Substitutions in a minibinder against a head decoration protein

The target is the head decoration protein from Paracoccaceae: MTTLSNDVLDAGLQEIRDAASPVLYLCSQEPTTYAEASSTYKLGTKASPTIGAQAPRTGGGRKIEIGTFTDGTVDATGTATHWALVDGATSRLLATLPVPAPQAVTSGNPLSLTSAIEIGFSPAA

The starting binder is: SEELKRFIDRMIEAVKKGENEKELKREFKKEFSGKSEEEIQQTIIKQLIHHPMPDENAMLRKVLKIAGLEEDDD

A model of the two together, with the target as the first chain:
Amino acid sequence: MTTLSNDVLDAGLQEIRDAASPVLYLCSQEPTTYAEASSTYKLGTKASPTIGAQAPRTGGGRKIEIGTFTDGTVDATGTATHWALVDGATSRLLATLPVPAPQAVTSGNPLSLTSAIEIGFSPAA
Amino acid sequence: SEELKRFIDRMIEAVKKGENEKELKREFKKEFSGKSEEEIQQTIIKQLIHHPMPDENAMLRKVLKIAGLEEDDD
Repeated sequence: MTTLSNDVLDAGLQEIRDAASPVLYLCSQEPTTYAEASSTYKLGTKASPTIGAQAPRTGGGRKIEIGTFTDGTVDATGTATHWALVDGATSRLLATLPVPAPQAVTSGNPLSLTSAIEIGFSPAA
Repeated sequence: SEELKRFIDRMIEAVKKGENEKELKREFKKEFSGKSEEEIQQTIIKQLIHHPMPDENAMLRKVLKIAGLEEDDD
């Protein structure tokens, strides 16, 4: 059984941390491209989210976290299903993450994240 | 490389759909035999991290086997 080192896991995570202009979008569907995240499926926006350093993940493996915030903006009314992290400087989609349950949002409201979002990989125990 | 990334994405989709993996294994060996294990592993992890899925560890095992980095149960 091949074992992936923490260095391999951290290298994958480092690409996300290296984003020069990170933006977190709330989306109505899982985007597969930057354009889908930033326009087609966009419901909300948080510019310059906090992205933490690589750390141990509970249960094994490595993670980074997108930190909490209260100052994002809901740009369109709809039902959110995914978060999407992008780098606006390079127009790259970096990661998508499901929301725990579909959530209705209304244009003009503030967008908040009340628990950090983990991005990572946990090898089998 | 973008070629390796796209091929890894094809492997993941084929595994999700239950498609025949033998041809992908043959193609991978032909096209990517010169890549280091570390580069292949890093590319696989990036794709799993970027698009998490419920059975990521099972997917990892299957993709490593198609890439020739883990033995099949012959």

Nothing here is measured, as both the structures and the effects on binding are computational predictions.

1. The template, meaning the best design so far, is initially the starting binder. This candidate changes its Q to M at position 42, E to G at position 56 and L to M at position 60. Q42 lies against target V8 and A11, E56 against target F121, and L60 against target L4 and F121. In the model, the variant looks like a far worse binder than the template. It has no reliable placement, and the three effects cannot be separated.

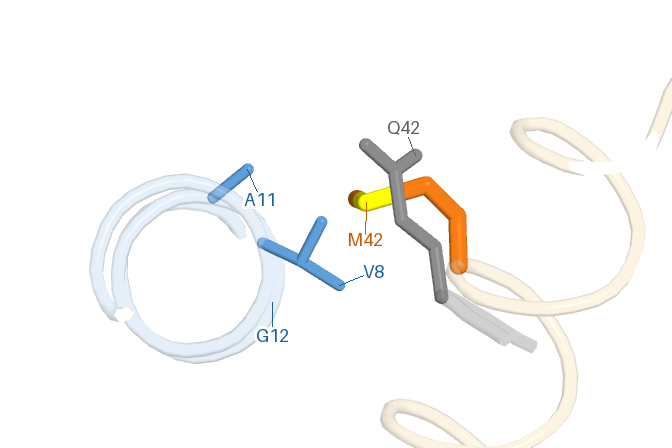
Q to M at position 42 beside target V8, A11 and G12, with the old side chain gray, the new one orange and target residues blue. Dashes in these pictures mark polar contacts in a single prediction; a bond that most other predictions lack is treated as absent in the text.

2. L to M at position 60 comes alone, replacing the helix 4 leucine that touches target L4 and F121. It seems to hurt predicted binding badly, leaving no dependable bound structure. Methionine is also hydrophobic, so leucine's branched shape probably matters.

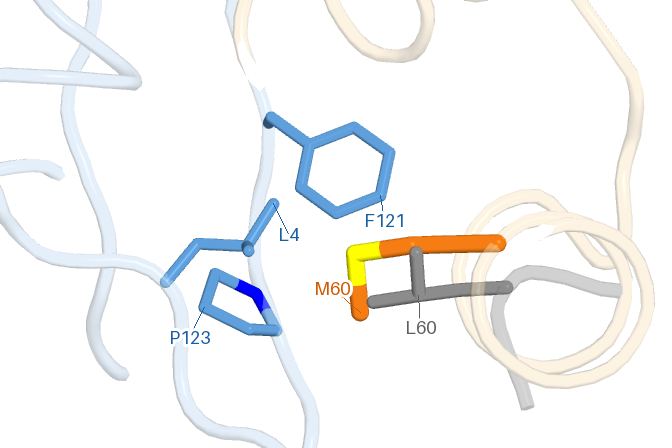
L to M at position 60, with target L4, F121 and P123.

3. The substitutions are Q to Y at position 41, H to Y at position 50 and E to D at position 56. Q41 touches target L4 and E56 target F121, while H50 rests on target I16 and L94 and hydrogen bonds to the backbone of L94 and T96. Computed binding suffers greatly. The complex is uncertain, so crowding by the tyrosines is only a guess.

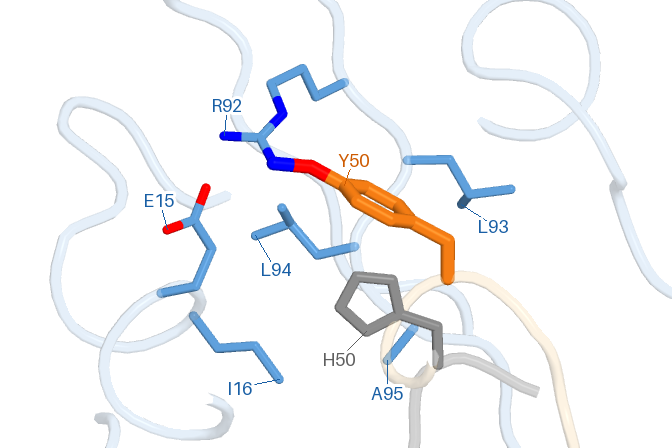
H to Y at position 50, with target I16, R92 and L94.

4. This candidate has E to Y at position 38, E to R at position 56 and E to D at position 70. The glutamates respectively graze target V8, touch target F121, and contact target M1 and the T2 backbone. The changes are expected to make the binder far inferior to the template. Y38 meets target D7 and V8, and R56 bonds to the target L94 backbone, but the binder shifts. Its H50 loses that same backbone partner, L48 leaves target F121 and D70 misses target M1, losses that may outweigh the gains.

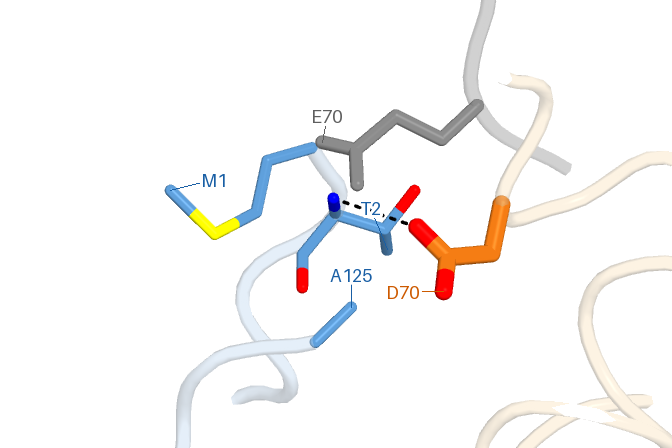
E to D at position 70, with target M1, T2 and A125.

5. H to N at position 50 removes the helix 3 ring lying on target I16 and L94. The modelled variant looks much weaker than the template. N50 only brushes target R92, and the loss of both the packing and the backbone hydrogen bonds is the likely cause.

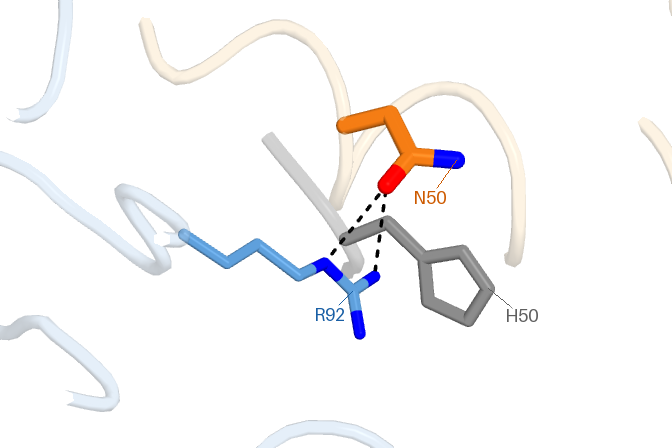
H to N at position 50, with target R92.

6. R to L at position 61 replaces a helix 4 arginine that touches target M1 and bonds to the target T2 backbone. Predicted binding drops steeply, and no convincing complex emerges. Leucine's side chain cannot hydrogen bond and may be too greasy for this spot.

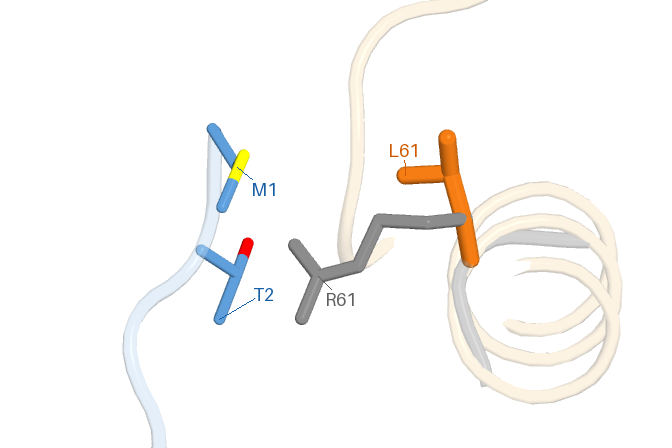
R to L at position 61, with target M1 and T2.

7. Here the binder takes K to H at position 46, I to A at position 49 and E to K at position 70. K46 contacts target G12 and E15, I49 covers target G12, L13 and F121, and E70 meets target M1 and T2. Binding suffers heavily in the prediction, with no trustworthy placement. Lost hydrophobic bulk and altered charges could both contribute.

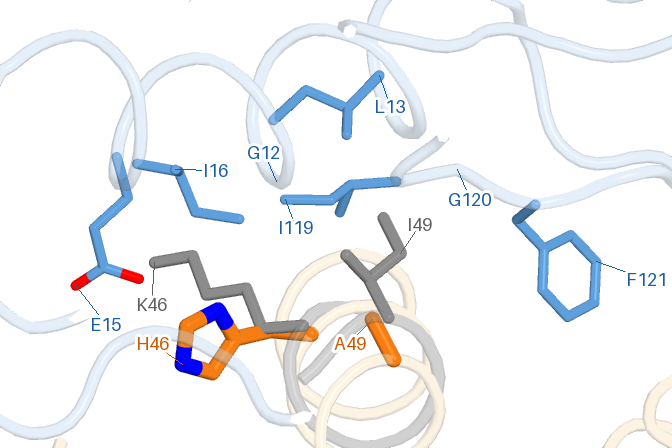
I to A at position 49 and K to H at position 46, with target G12, L13, E15 and F121.

8. E to Q at position 56 neutralizes a helix 4 side chain resting on target F121. By prediction, this leaves the binder far behind the template. Q56 keeps that contact and binder K46 gains a salt bridge to target E15, while binder I45 loses target V8 and binder H50 its backbone bond to target T96. The negative charge may matter, though these contacts hardly explain so large a drop.

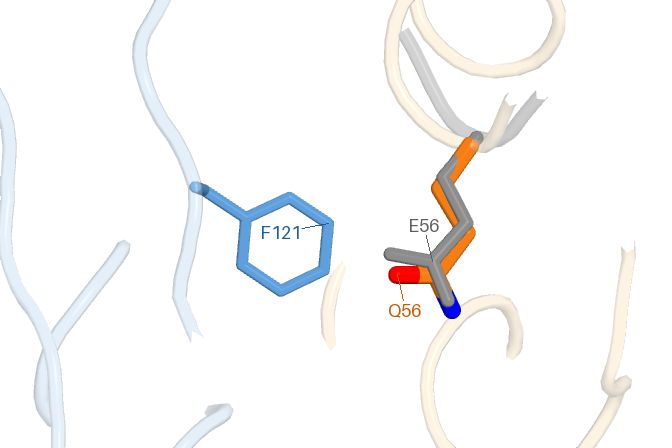
E to Q at position 56, with target F121.

9. Helix 3 receives E to K at position 38, Q to E at position 41 and L to N at position 48. E38 skims target V8, Q41 touches target L4 and L48 touches target F121. This looks like a far poorer binder in the model, which cannot place it reliably. Putting a polar amide against the phenylalanine ring is one plausible cost.

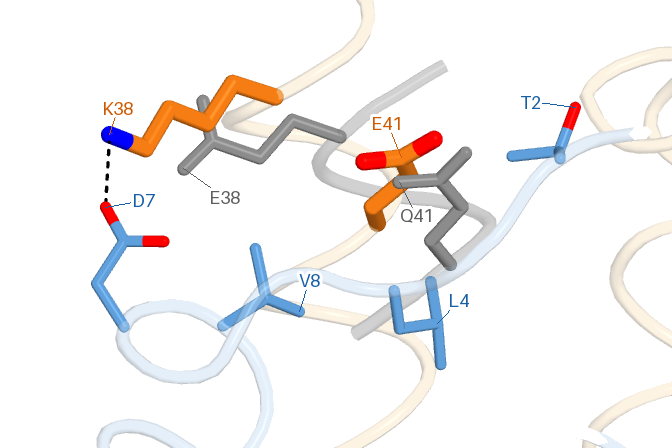
Q to E at position 41 and E to K at position 38, with target L4, D7 and V8.

10. L to K at position 64 changes a helix 4 leucine lying against target T2. It seems to damage computed binding severely, and the bound arrangement is unresolved. A charge may be hard to accommodate where leucine packs.

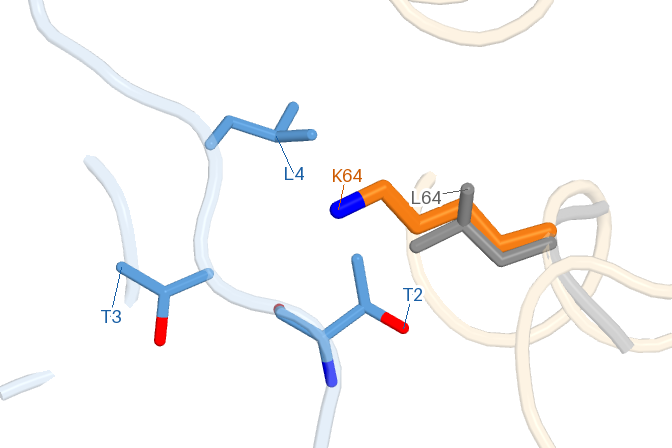
L to K at position 64, with target T2, T3 and L4.

11. This candidate combines Q to T at position 42, H to L at position 50 and E to I at position 56. Q42 contacts target V8 and A11, H50 target I16, L94 and T96, and E56 target F121. Predicted binding suffers sharply. I56 retains its contact, but T42 scarcely reaches its partners and L50 rests on target R92 instead. Binder N57 also loses target P123 and A124, suggesting a looser hold at several places.

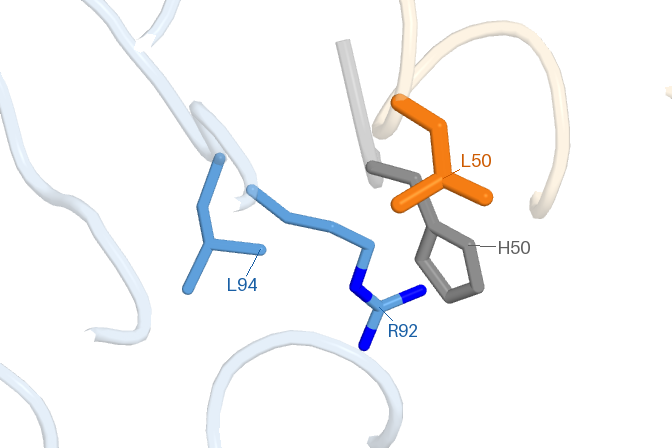
H to L at position 50, with target R92 and L94.

12. Helix 3 receives Q to I at position 42, I to L at position 45 and H to A at position 50. Q42 touches target V8 and A11, I45 sits among target L4, V8, L9 and F121, and H50 meets target I16, L94 and T96. Together they are expected to make the binder superior, and it becomes the template. I42 keeps target A11, L45 keeps target L4, L9 and F121, and A50 still bonds through its backbone to target T96. Binder K46 gains a salt bridge to target E15, although it nears the positive target R92, and binder I49 trades target L13 and F121 for I16. The helix may seat better, but no single substitution can take the credit.

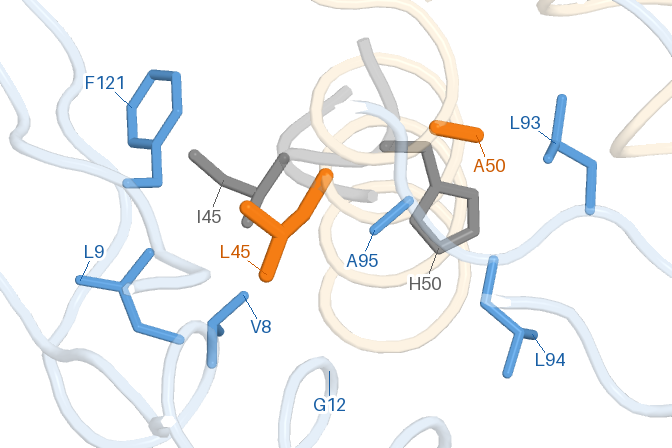
I to L at position 45 and H to A at position 50, with target L9, L93, L94 and F121.

13. The substitutions are L to F at position 45, A to Q at position 50 and L to Y at position 69. L45 contacts target L4, L9 and F121, while the backbones of A50 and L69 bond to target T96 and T2 respectively. The computed variant looks far worse than the template. F45 additionally reaches target G12 and L13, Q50 bonds to target L93 instead of T96, and binder L48 loses target F121. The larger side chains may displace helix 3.

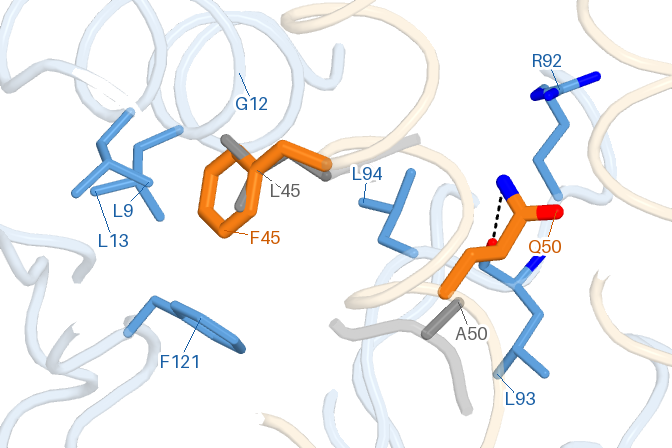
L to F at position 45 and A to Q at position 50, with target G12, L13, L93 and F121.

14. This candidate has E to Q at position 2, Q to Y at position 41 and L to Q at position 69. E2 grazes target R92, Q41 lies on target L4 and V8, and the L69 backbone bonds to target T2. The set seems very harmful to predicted binding and gives no credible complex. Y41 also appears in candidate 3, but is not isolated in either case.

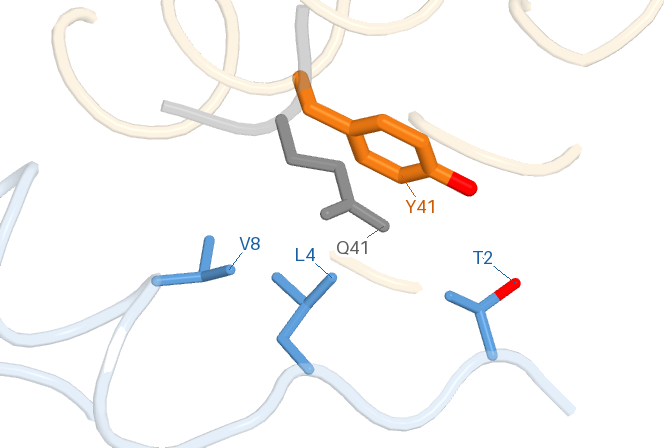
Q to Y at position 41, with target T2, L4 and V8.

15. R to N at position 61 shortens a side chain that now rests on target M1. Modelled binding improves, and N61 joins the template. It only brushes target M1 and T2, and binder L69 loses its bond to T2, so the contacts do not explain the gain. A small polar residue may suit this site better than arginine or leucine, though the leucine result comes from an earlier template.

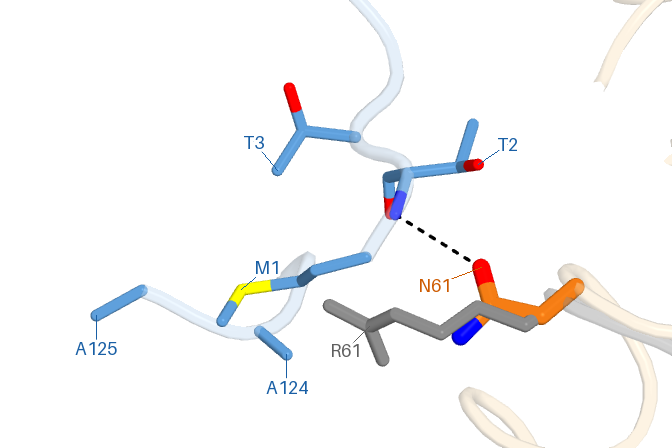
R to N at position 61, with target M1 and T2.

16. Here the binder takes E to Q at position 2, I to M at position 42 and L to F at position 45. E2 now forms a salt bridge with target R92, I42 touches target A11, and L45 touches target L4, L9 and F121. The result is predicted to be far inferior to the template, with no settled placement. The lost charge or the bulky ring could be responsible.

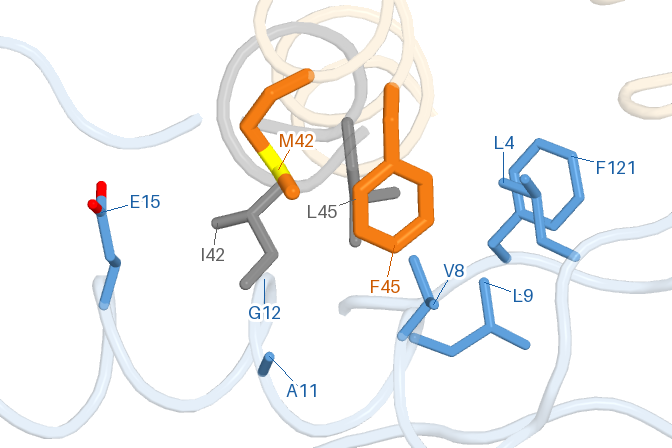
L to F at position 45 and I to M at position 42, with target L4, L9, A11 and F121.

17. A to E at position 50 replaces a methyl group nestled against target L93 and L94. The variant looks like a worse binder in the model. E50 keeps target L93 and the backbone bond to target T96 but loses L94. A carboxylate probably fits poorly beside these leucines.

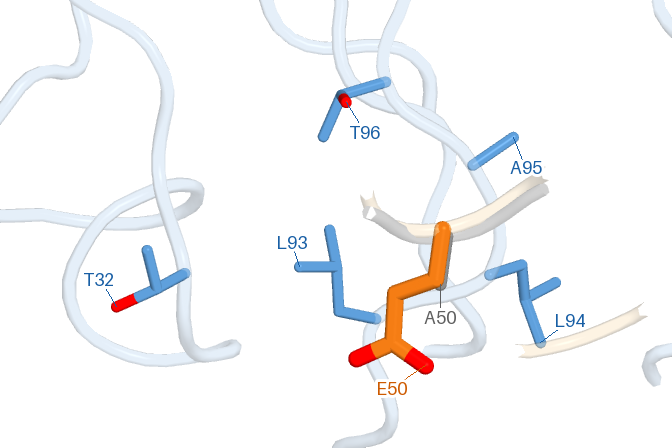
A to E at position 50, with target L93, L94 and T96.

18. K to Q at position 5 changes a helix 1 lysine that just reaches target R92. It seems to hurt predicted binding. Q5 gains a hydrogen bond to that arginine, so the contacts offer no explanation.

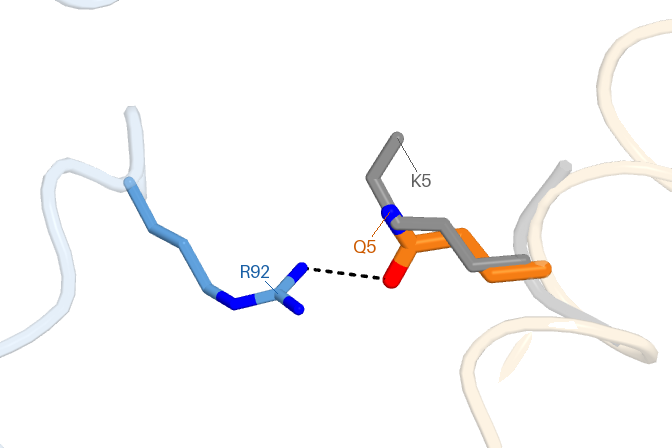
K to Q at position 5, with target R92.

19. This candidate combines E to A at position 38, E to R at position 56 and N to T at position 57. E38 skims target V8 and A11, and E56 touches target F121. N57 lies along target F121, P123 and A124, bonding to the backbone of S122 and A124. Computed binding suffers greatly, and the placement is uncertain. Threonine may be unable to reproduce those bonds, and the charge reversal may add to the cost.

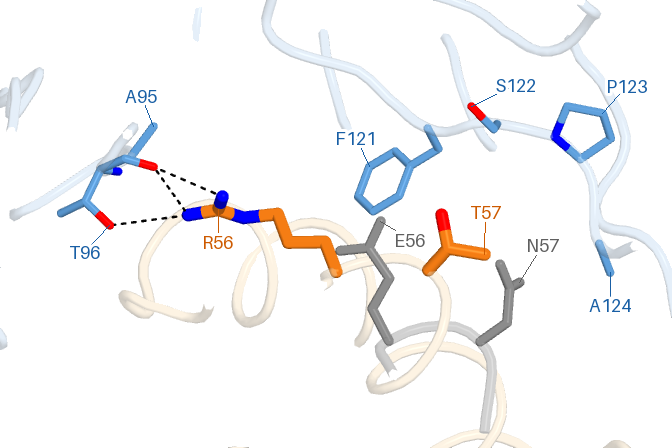
N to T at position 57 and E to R at position 56, with target F121, S122, P123 and A124.

The best design overall is candidate 15, which carries I42, L45, A50 and N61. It has a confidently modelled interface and is predicted to bind far better than the starting binder.

Its sequence is: SEELKRFIDRMIEAVKKGENEKELKREFKKEFSGKSEEEIQITILKQLIAHPMPDENAMLNKVLKIAGLEEDDD

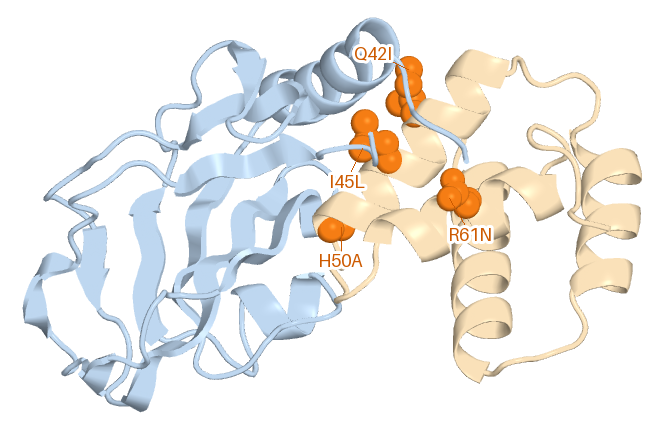
The whole final complex, with the target pale blue, the binder pale orange and side chains that differ from the start as orange spheres.

The predictions favor a binder that covers target L4, L9 and F121 with aliphatic side chains, here L45, L48 and L60. Binder I42 and I49 extend that surface to target A11, I16 and A95. Shape appears to count, since even methionine at position 60 fares badly. At position 50 they favor alanine over glutamate, with its methyl against target L93 and L94 and its backbone bonded to target T96.

Around that core, the favored design has N57 bonding to the target's C-terminal backbone, E56 beside target F121, and salt bridges from K46 to target E15 and from E2 to target R92. It also keeps binder K5 and L64, with a small polar residue at position 61. Single substitutions argue against asparagine at binder position 50, glutamine at 5 or 56, leucine at 61 and lysine at 64. Aromatics at 41 and 45 are also suspect, though they appear only alongside other changes.